The target is an HTH hxlR-type domain-containing protein from Acinetobacter.

Target sequence: MSKNYQKLEDVIGCKWSVSVLLAVATGINRPGMLEKHIDGISTKVLSERLRKLTVYGLLDKHSFAEIPPRTEYTLTLLGKKLISIIQQIHELDANSTDIH

Starting binder sequence: MSVAENYVDIYRKFFELFFADASEEDKREVARLLKLMKKAAKKSLEALMELLRKMIKKYGRKSPIGHTAFVVLRAMERYVRRQRRRRAQ

All structures and binding effects described here are computed predictions, and none was measured in an experiment.

The first variant made the substitution Phe19His in a loop of the binder, where the phenylalanine lay against the target's Asn4 and Tyr5. Predicted binding was unchanged, and the starting sequence remained the working design. Histidine kept the contact with Tyr5 and let go of Asn4, which suggested that a smaller, more polar ring could do much the same job here.

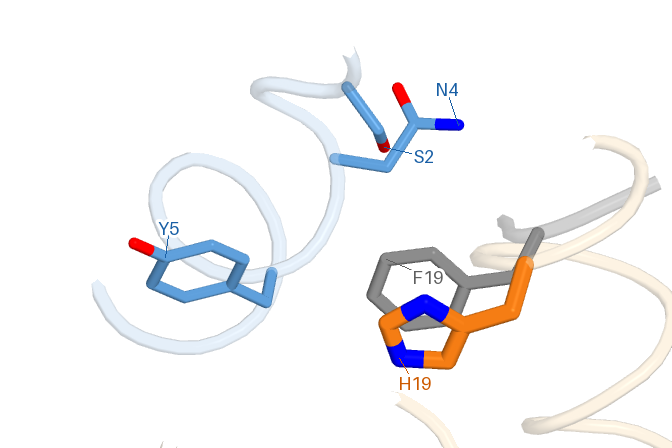
Phe19His beside the target's Ser2, Asn4 and Tyr5, with the old side chain in gray, the new one in orange and target residues in blue. Here and below, any dashes link polar atoms that lie close in one sampled model; some don't hold up in repeat predictions, and the text doesn't count them.

Lys62Arg changed another binder loop residue that rested on the target's Tyr5. For the binder carrying it, the modelled association was on par with the working design, so lysine stayed. Arginine leaned on the same tyrosine, as one long, positive side chain might be expected to do in place of another. Farther off, the binder's Arg86 gained a hydrogen bond to the target's Ser96, with no evident benefit.

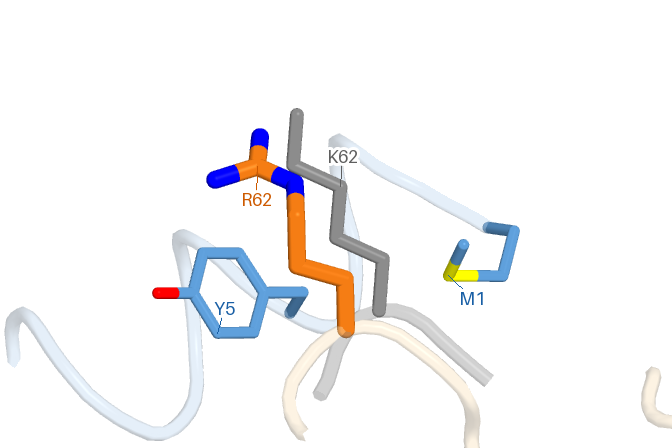
Lys62Arg with the target's Met1 and Tyr5.

Arg86Asn shortened a side chain in the binder's fourth helix that hydrogen-bonded to the backbone of the target's Asp93 and touched Thr97. The prediction was no change in binding, and the substitution was left behind. Asparagine made no lasting contact with the target, so the arginine's interactions at this edge of the site probably contributed little.

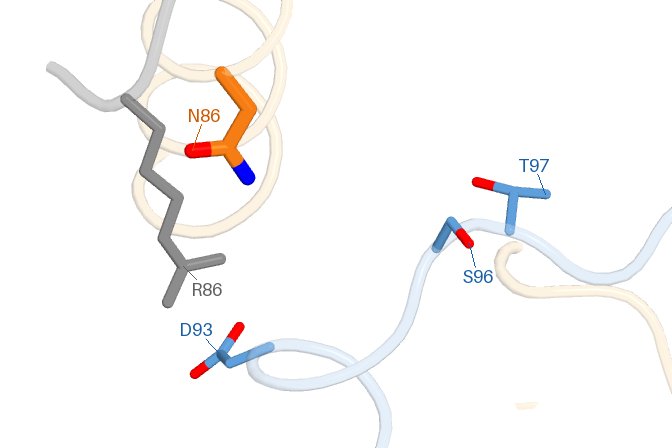
Arg86Asn with the target's Asp93, Ser96 and Thr97.

Glu24Lys/Lys42Arg/His67Glu combined two changes in the second helix, at positions without steady target contacts, with one in the fourth. There, His67 hydrogen-bonded to the backbone of the target's Tyr5 and sat against Tyr5, Leu8 and Glu9. The computed effect on binding was favorable, and all three substitutions entered the working design.

The contacts did not explain the gain. Lys24 and Arg42 stayed clear of the target, while Glu67 kept only the packing on Tyr5 and brought a negative charge close to the target's Glu9. The binder's Val71 now touched Glu9, but its Arg61 lost a salt bridge to that residue. No single substitution could be given the credit.

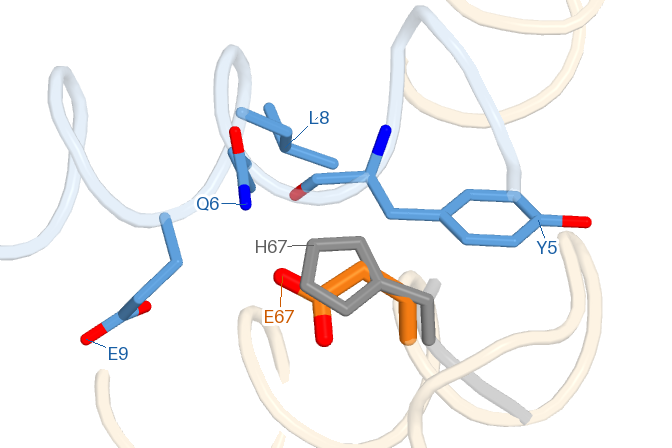
His67Glu with the target's Tyr5, Gln6, Leu8 and Glu9.

Next came Asn6Gln/Phe14Leu/Arg42Lys. In the binder's first helix, Asn6 hydrogen-bonded to the target's Gln88 and touched Leu92, while Phe14 sat among the target's Leu8, Ile12, Leu82, Ile85 and Ile89. Arg42 had no steady partner. In terms of predicted binding, this variant was about level with the working design and was not adopted.

Gln6 kept Leu92 but lost the hydrogen bond, and Leu14 reached only Ile85. Meanwhile, the binder's Val3 picked up the target's Leu92, and its Phe19 and Glu67 picked up Leu8. A smaller hydrophobic residue seemed tolerable at position 14, perhaps because other packing made up the difference.

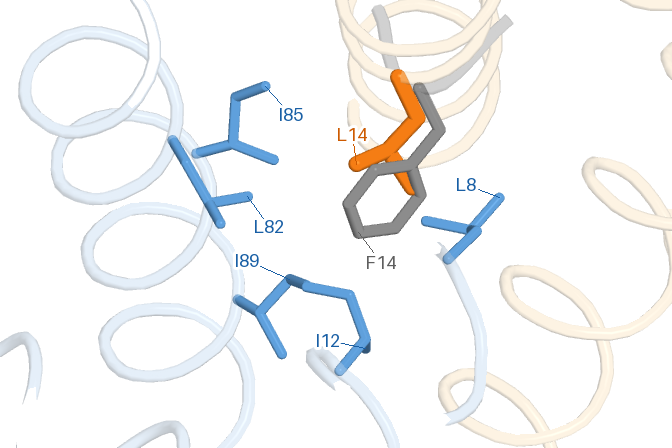
Phe14Leu with the target's Leu8, Ile12, Leu82, Ile85 and Ile89.

Phe18Thr/Leu45Val made two binder side chains smaller. Phe18, at the end of the first helix, lay against the target's Lys7, Leu8 and Leu82 and formed a backbone hydrogen bond with Asn4. Leu45, in the third helix, had no steady target contact. The modelled association was strongly disfavored relative to the working design, and the pair was dropped.

Thr18 touched only Asn4 and Tyr5, and the binder's Val71 lost the target's Glu9. A short, polar side chain could hardly cover the leucines as a phenyl ring had, which was a likely cause. Valine at 45 might also have loosened the binder's own fold.

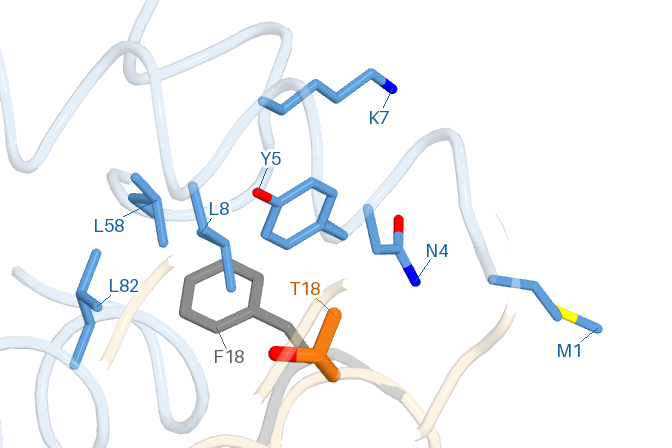
Phe18Thr with the target's Met1, Asn4, Tyr5, Lys7, Leu8, Leu58 and Leu82.

Tyr7Ile/Tyr79Phe replaced tyrosines in the binder's first and fourth helices. Both rested on the target's Leu92, and Tyr79 also reached Ile99. The result was a much worse binder by prediction, so both tyrosines stayed.

Ile7 had no steady hold on the target, and Phe79 lay against Ser96 instead of its former partners. Although the binder's Val3 gained Leu92, its Phe14 lost Leu82, and its Phe70 and Val71 lost Glu9. Taking both rings off Leu92 may have unsettled packing across the interface, though the two substitutions were not tested separately.

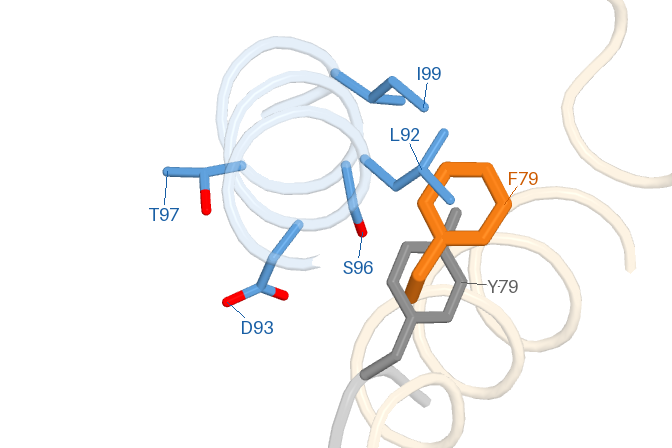
Tyr79Phe with the target's Leu92, Asp93, Ser96, Thr97 and Ile99.

Ser2Ala removed a hydroxyl near the binder's N-terminus, where serine made no consistent contact with the target. Its computed effect on binding was neutral, and it was not kept. Alanine found no partner either, as might be expected at a position outside the interface.

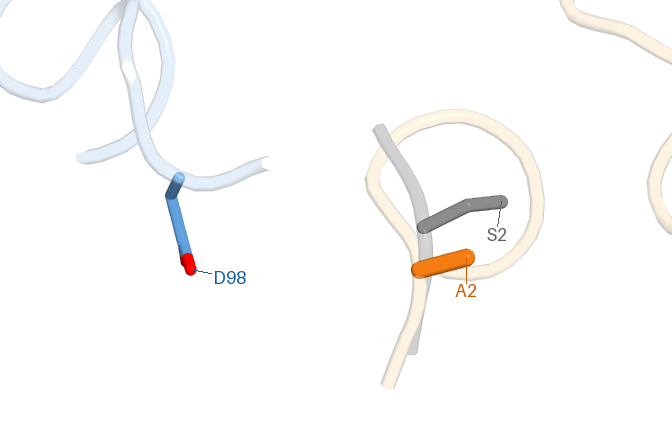
Ser2Ala with the target's Asp98.

Pro64Glu changed the start of the binder's fourth helix, where proline sat against the target's Tyr5. Predicted binding improved, and this variant became the working design.

Glutamate preserved the Tyr5 contact and added a salt bridge to the target's Lys3. The binder's Phe19 and Thr68 also settled against the target's Leu8. Because this substitution came alone, the gain belonged to it, most plausibly through the new charge pair and the closer packing nearby. A negative side chain also generally suits the first turn of a helix.

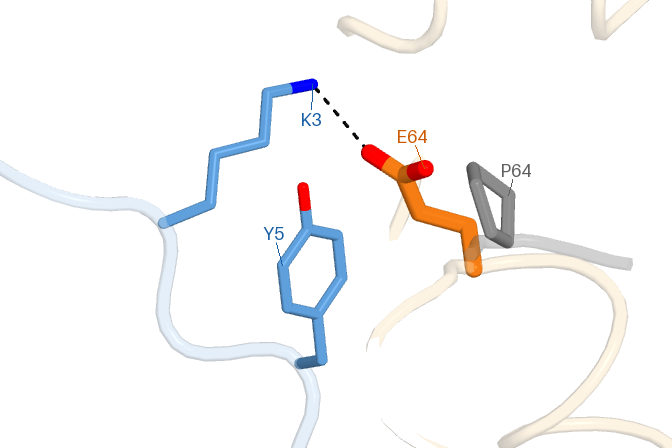
Pro64Glu with the target's Lys3 and Tyr5.

Phe70Tyr/Arg82Leu altered two residues of the fourth helix that touched acidic groups on the target: Phe70 lay on Glu9, and Arg82 on Asp93. For the binder carrying this pair, the expected association matched that of the working design, which stayed as it was. Both replacements kept those contacts, and the binder's Arg86 gained a hydrogen bond to the backbone of Asp93. Neither the added hydroxyl nor the lost charge seemed to matter much, unless their effects cancelled.

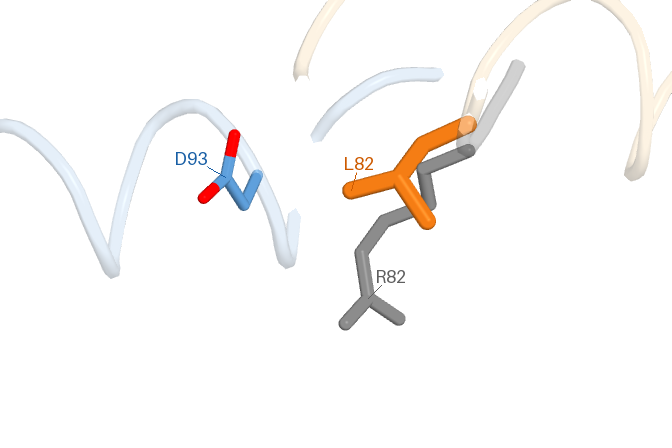
Arg82Leu with the target's Asp93.

Asn6His/Phe14Tyr returned to the first helix. Asn6 still hydrogen-bonded to the target's Gln88 and touched Leu92, and Phe14 still sat in the patch formed by Leu8, Ile12, Leu82, Ile85 and Ile89. The prediction was for far weaker binding, and neither substitution was carried forward.

His6 retained only Leu92, Tyr14 retained only Ile85, and the binder shifted on the target. Its Leu17 left the target's Leu78 and Leu82 for Ile85 and a backbone hydrogen bond with Lys81, while its Phe18 moved onto Leu78 and its Ile10 lost Ile85. The earlier variant with Gln6 and Leu14 had lost the same Gln88 hydrogen bond without a net penalty, so suspicion fell on the tyrosine's hydroxyl.

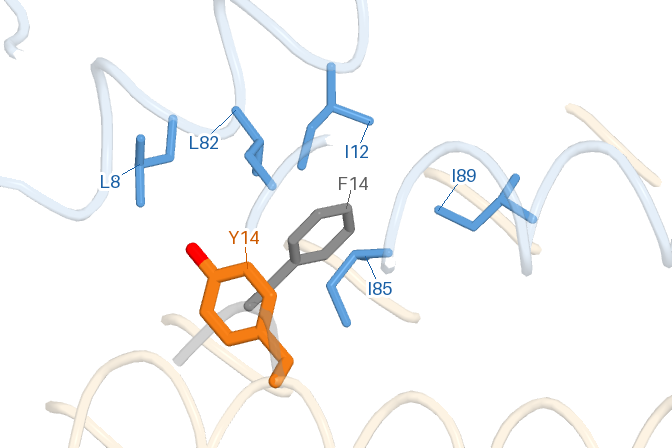
Phe14Tyr with the target's Leu8, Ile12, Leu82, Ile85 and Ile89.

In Ser63Lys/Glu67Ala/Gln83Ser, the binder's loop residue Ser63 had only grazed the target's Tyr5. In the fourth helix, Glu67 had touched Tyr5 and Gln6, and Gln83 had hydrogen-bonded to Ser96. Together the changes were computed to be neutral for binding, and they were set aside.

Lys63 made no steady contact, Ala67 kept Tyr5, and Ser83 just brushed Ser96. The binder regained the salt bridge from Arg61 to the target's Glu9 and the backbone hydrogen bond from Phe18 to Asn4, but its Thr68 lost Leu8 and its Val71 lost Glu9. Glutamate thus appeared dispensable at 67, although it had arrived in a successful variant.

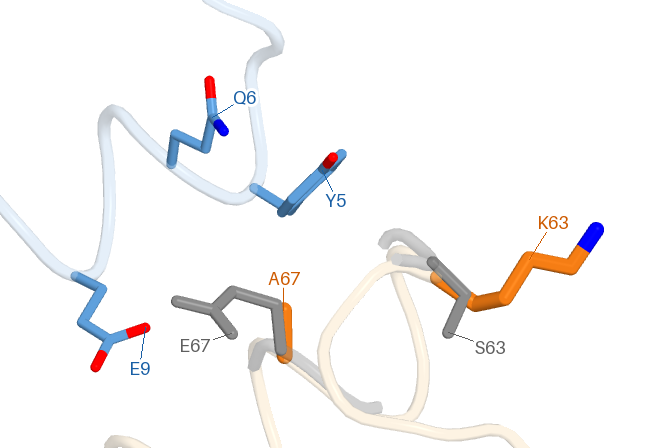
Glu67Ala and Ser63Lys with the target's Tyr5, Gln6 and Glu9.

Phe14Tyr was then made alone, adding just a hydroxyl to the ring that lay among the target's leucines and isoleucines. Predicted binding was impaired, and phenylalanine stayed.

Tyr14 again touched only Ile85, and the binder slid as before, with Leu17 and Phe18 taking up the same new partners. The binder's Asn6 and Lys13 both lost their hydrogen bonds to the target's Gln88, and its Ile10 lost Ile85. Since leucine had been tolerated, the likely problem was fitting a longer, polar-tipped side chain into an oily patch. The penalty was smaller than in the double variant, suggesting that His6 had added to it.

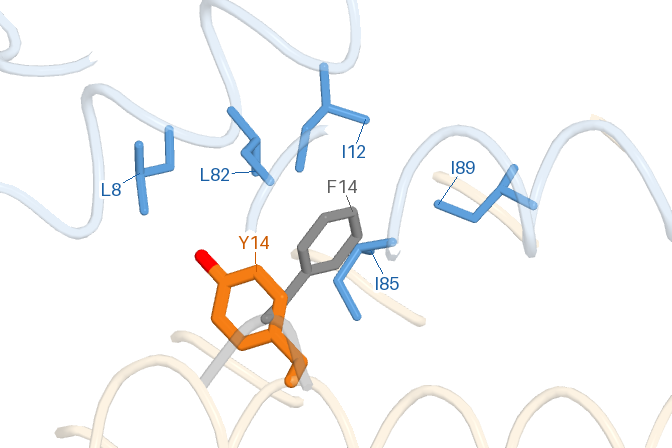
Phe14Tyr, made alone, with the target's Leu8, Ile12, Leu82, Ile85 and Ile89.

Phe70Arg put a positive charge where the binder's ring had rested on the target's Glu9. The modelled association was comparable to that of the working design, and the substitution was not retained. Arginine only skimmed Glu9 and formed no salt bridge. The binder's Glu67 gave up the target's Tyr5 to touch Glu9 and hydrogen-bond to the backbone of Leu8 and Glu9. With tyrosine also tolerated, position 70 looked permissive.

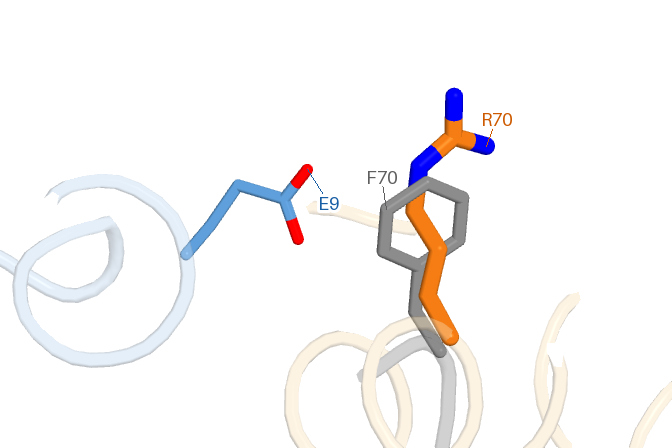
Phe70Arg with the target's Glu9.

Ala20Pro/Ala75Leu replaced two binder alanines, one in the loop after the first helix and one in the fourth helix. Neither had steady contact with the target. The pair gave a better binder in the prediction and became the working design.

Leu75 reached the target's Ile12 and Ile89, part of the patch used by the binder's Phe14, which itself lost Leu82. The binder's Arg86 gained a hydrogen bond to the backbone of Asp93. Filling space over the hydrophobic patch was the most visible explanation, but Pro20, though still without a target contact, might have helped by stiffening its loop.

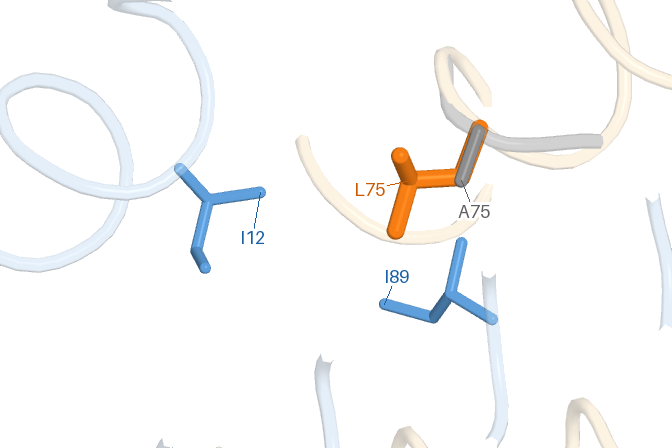
Ala75Leu with the target's Ile12 and Ile89.

Phe14Arg/Leu17Gln/Gln83Glu changed three binder residues. Phe14 lay on the target's Leu8, Ile12, Ile85 and Ile89, Leu17 on Leu78, Lys81 and Leu82, and Gln83 only lightly on Asp93 and Thr97. The computed effect on binding was strongly unfavorable, and the variant was discarded.

It could not be placed reliably on the target, so there were no new contacts to interpret. Putting a charge and an amide against the hydrophobic surface was the probable cause, in keeping with the result for tyrosine at 14. Glu83 might also have been repelled by the target's Asp93.

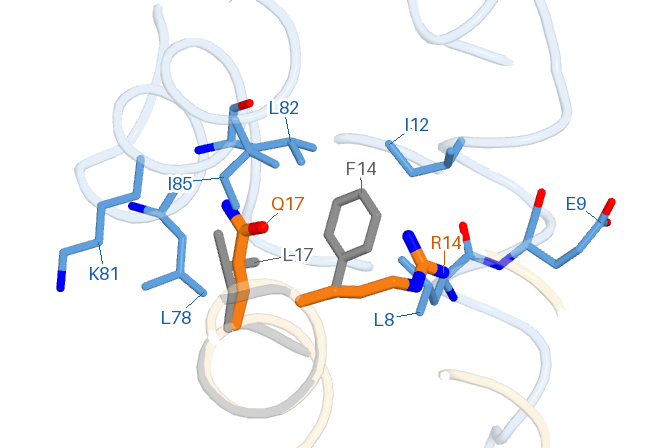
Phe14Arg and Leu17Gln, laid onto the earlier design's pose, with the target's Leu8, Glu9, Ile12, Leu78, Lys81, Leu82 and Ile85.

The best design overall carried Ala20Pro/Glu24Lys/Lys42Arg/Pro64Glu/His67Glu/Ala75Leu. It was predicted to bind far better than the starting design, with a confidently modelled interface.

Final binder sequence: MSVAENYVDIYRKFFELFFPDASKEDKREVARLLKLMKKAARKSLEALMELLRKMIKKYGRKSEIGETAFVVLRLMERYVRRQRRRRAQ

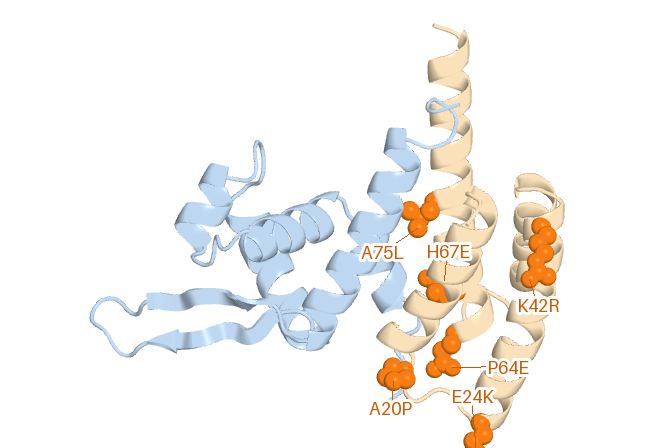
The final complex, with the target in pale blue, the binder in pale orange and the side chains that differ from the start as orange spheres.

Above all, the predictions favored hydrophobic coverage of the target's Leu8, Ile12, Leu78, Leu82, Ile85 and Ile89. The binder supplied it through Ile10, Phe14, Leu17 and Phe18 in its first helix, and Val71 and Leu75 in its fourth. Position 14 suited phenylalanine and apparently tolerated leucine. Designs fared better with a large ring at 18, leucine at 75 and tyrosines at 7 and 79 over the target's Leu92, though each was tested only alongside other changes.

Around that core, the clearest predicted gain came from glutamate at binder position 64, facing the target's Lys3. The final model also paired the binder's Arg74 with the target's Glu9, its Arg78 and Arg82 with Asp93, and its Asn6, Asp9 and Lys13 with Gln88. Edge positions were often forgiving, with 19, 62, 70 and 86 each accepting a substitution alone. What the predictions argued against was putting polar or charged groups into the hydrophobic patch, or pulling the aromatic rings away from the leucines at either end of it.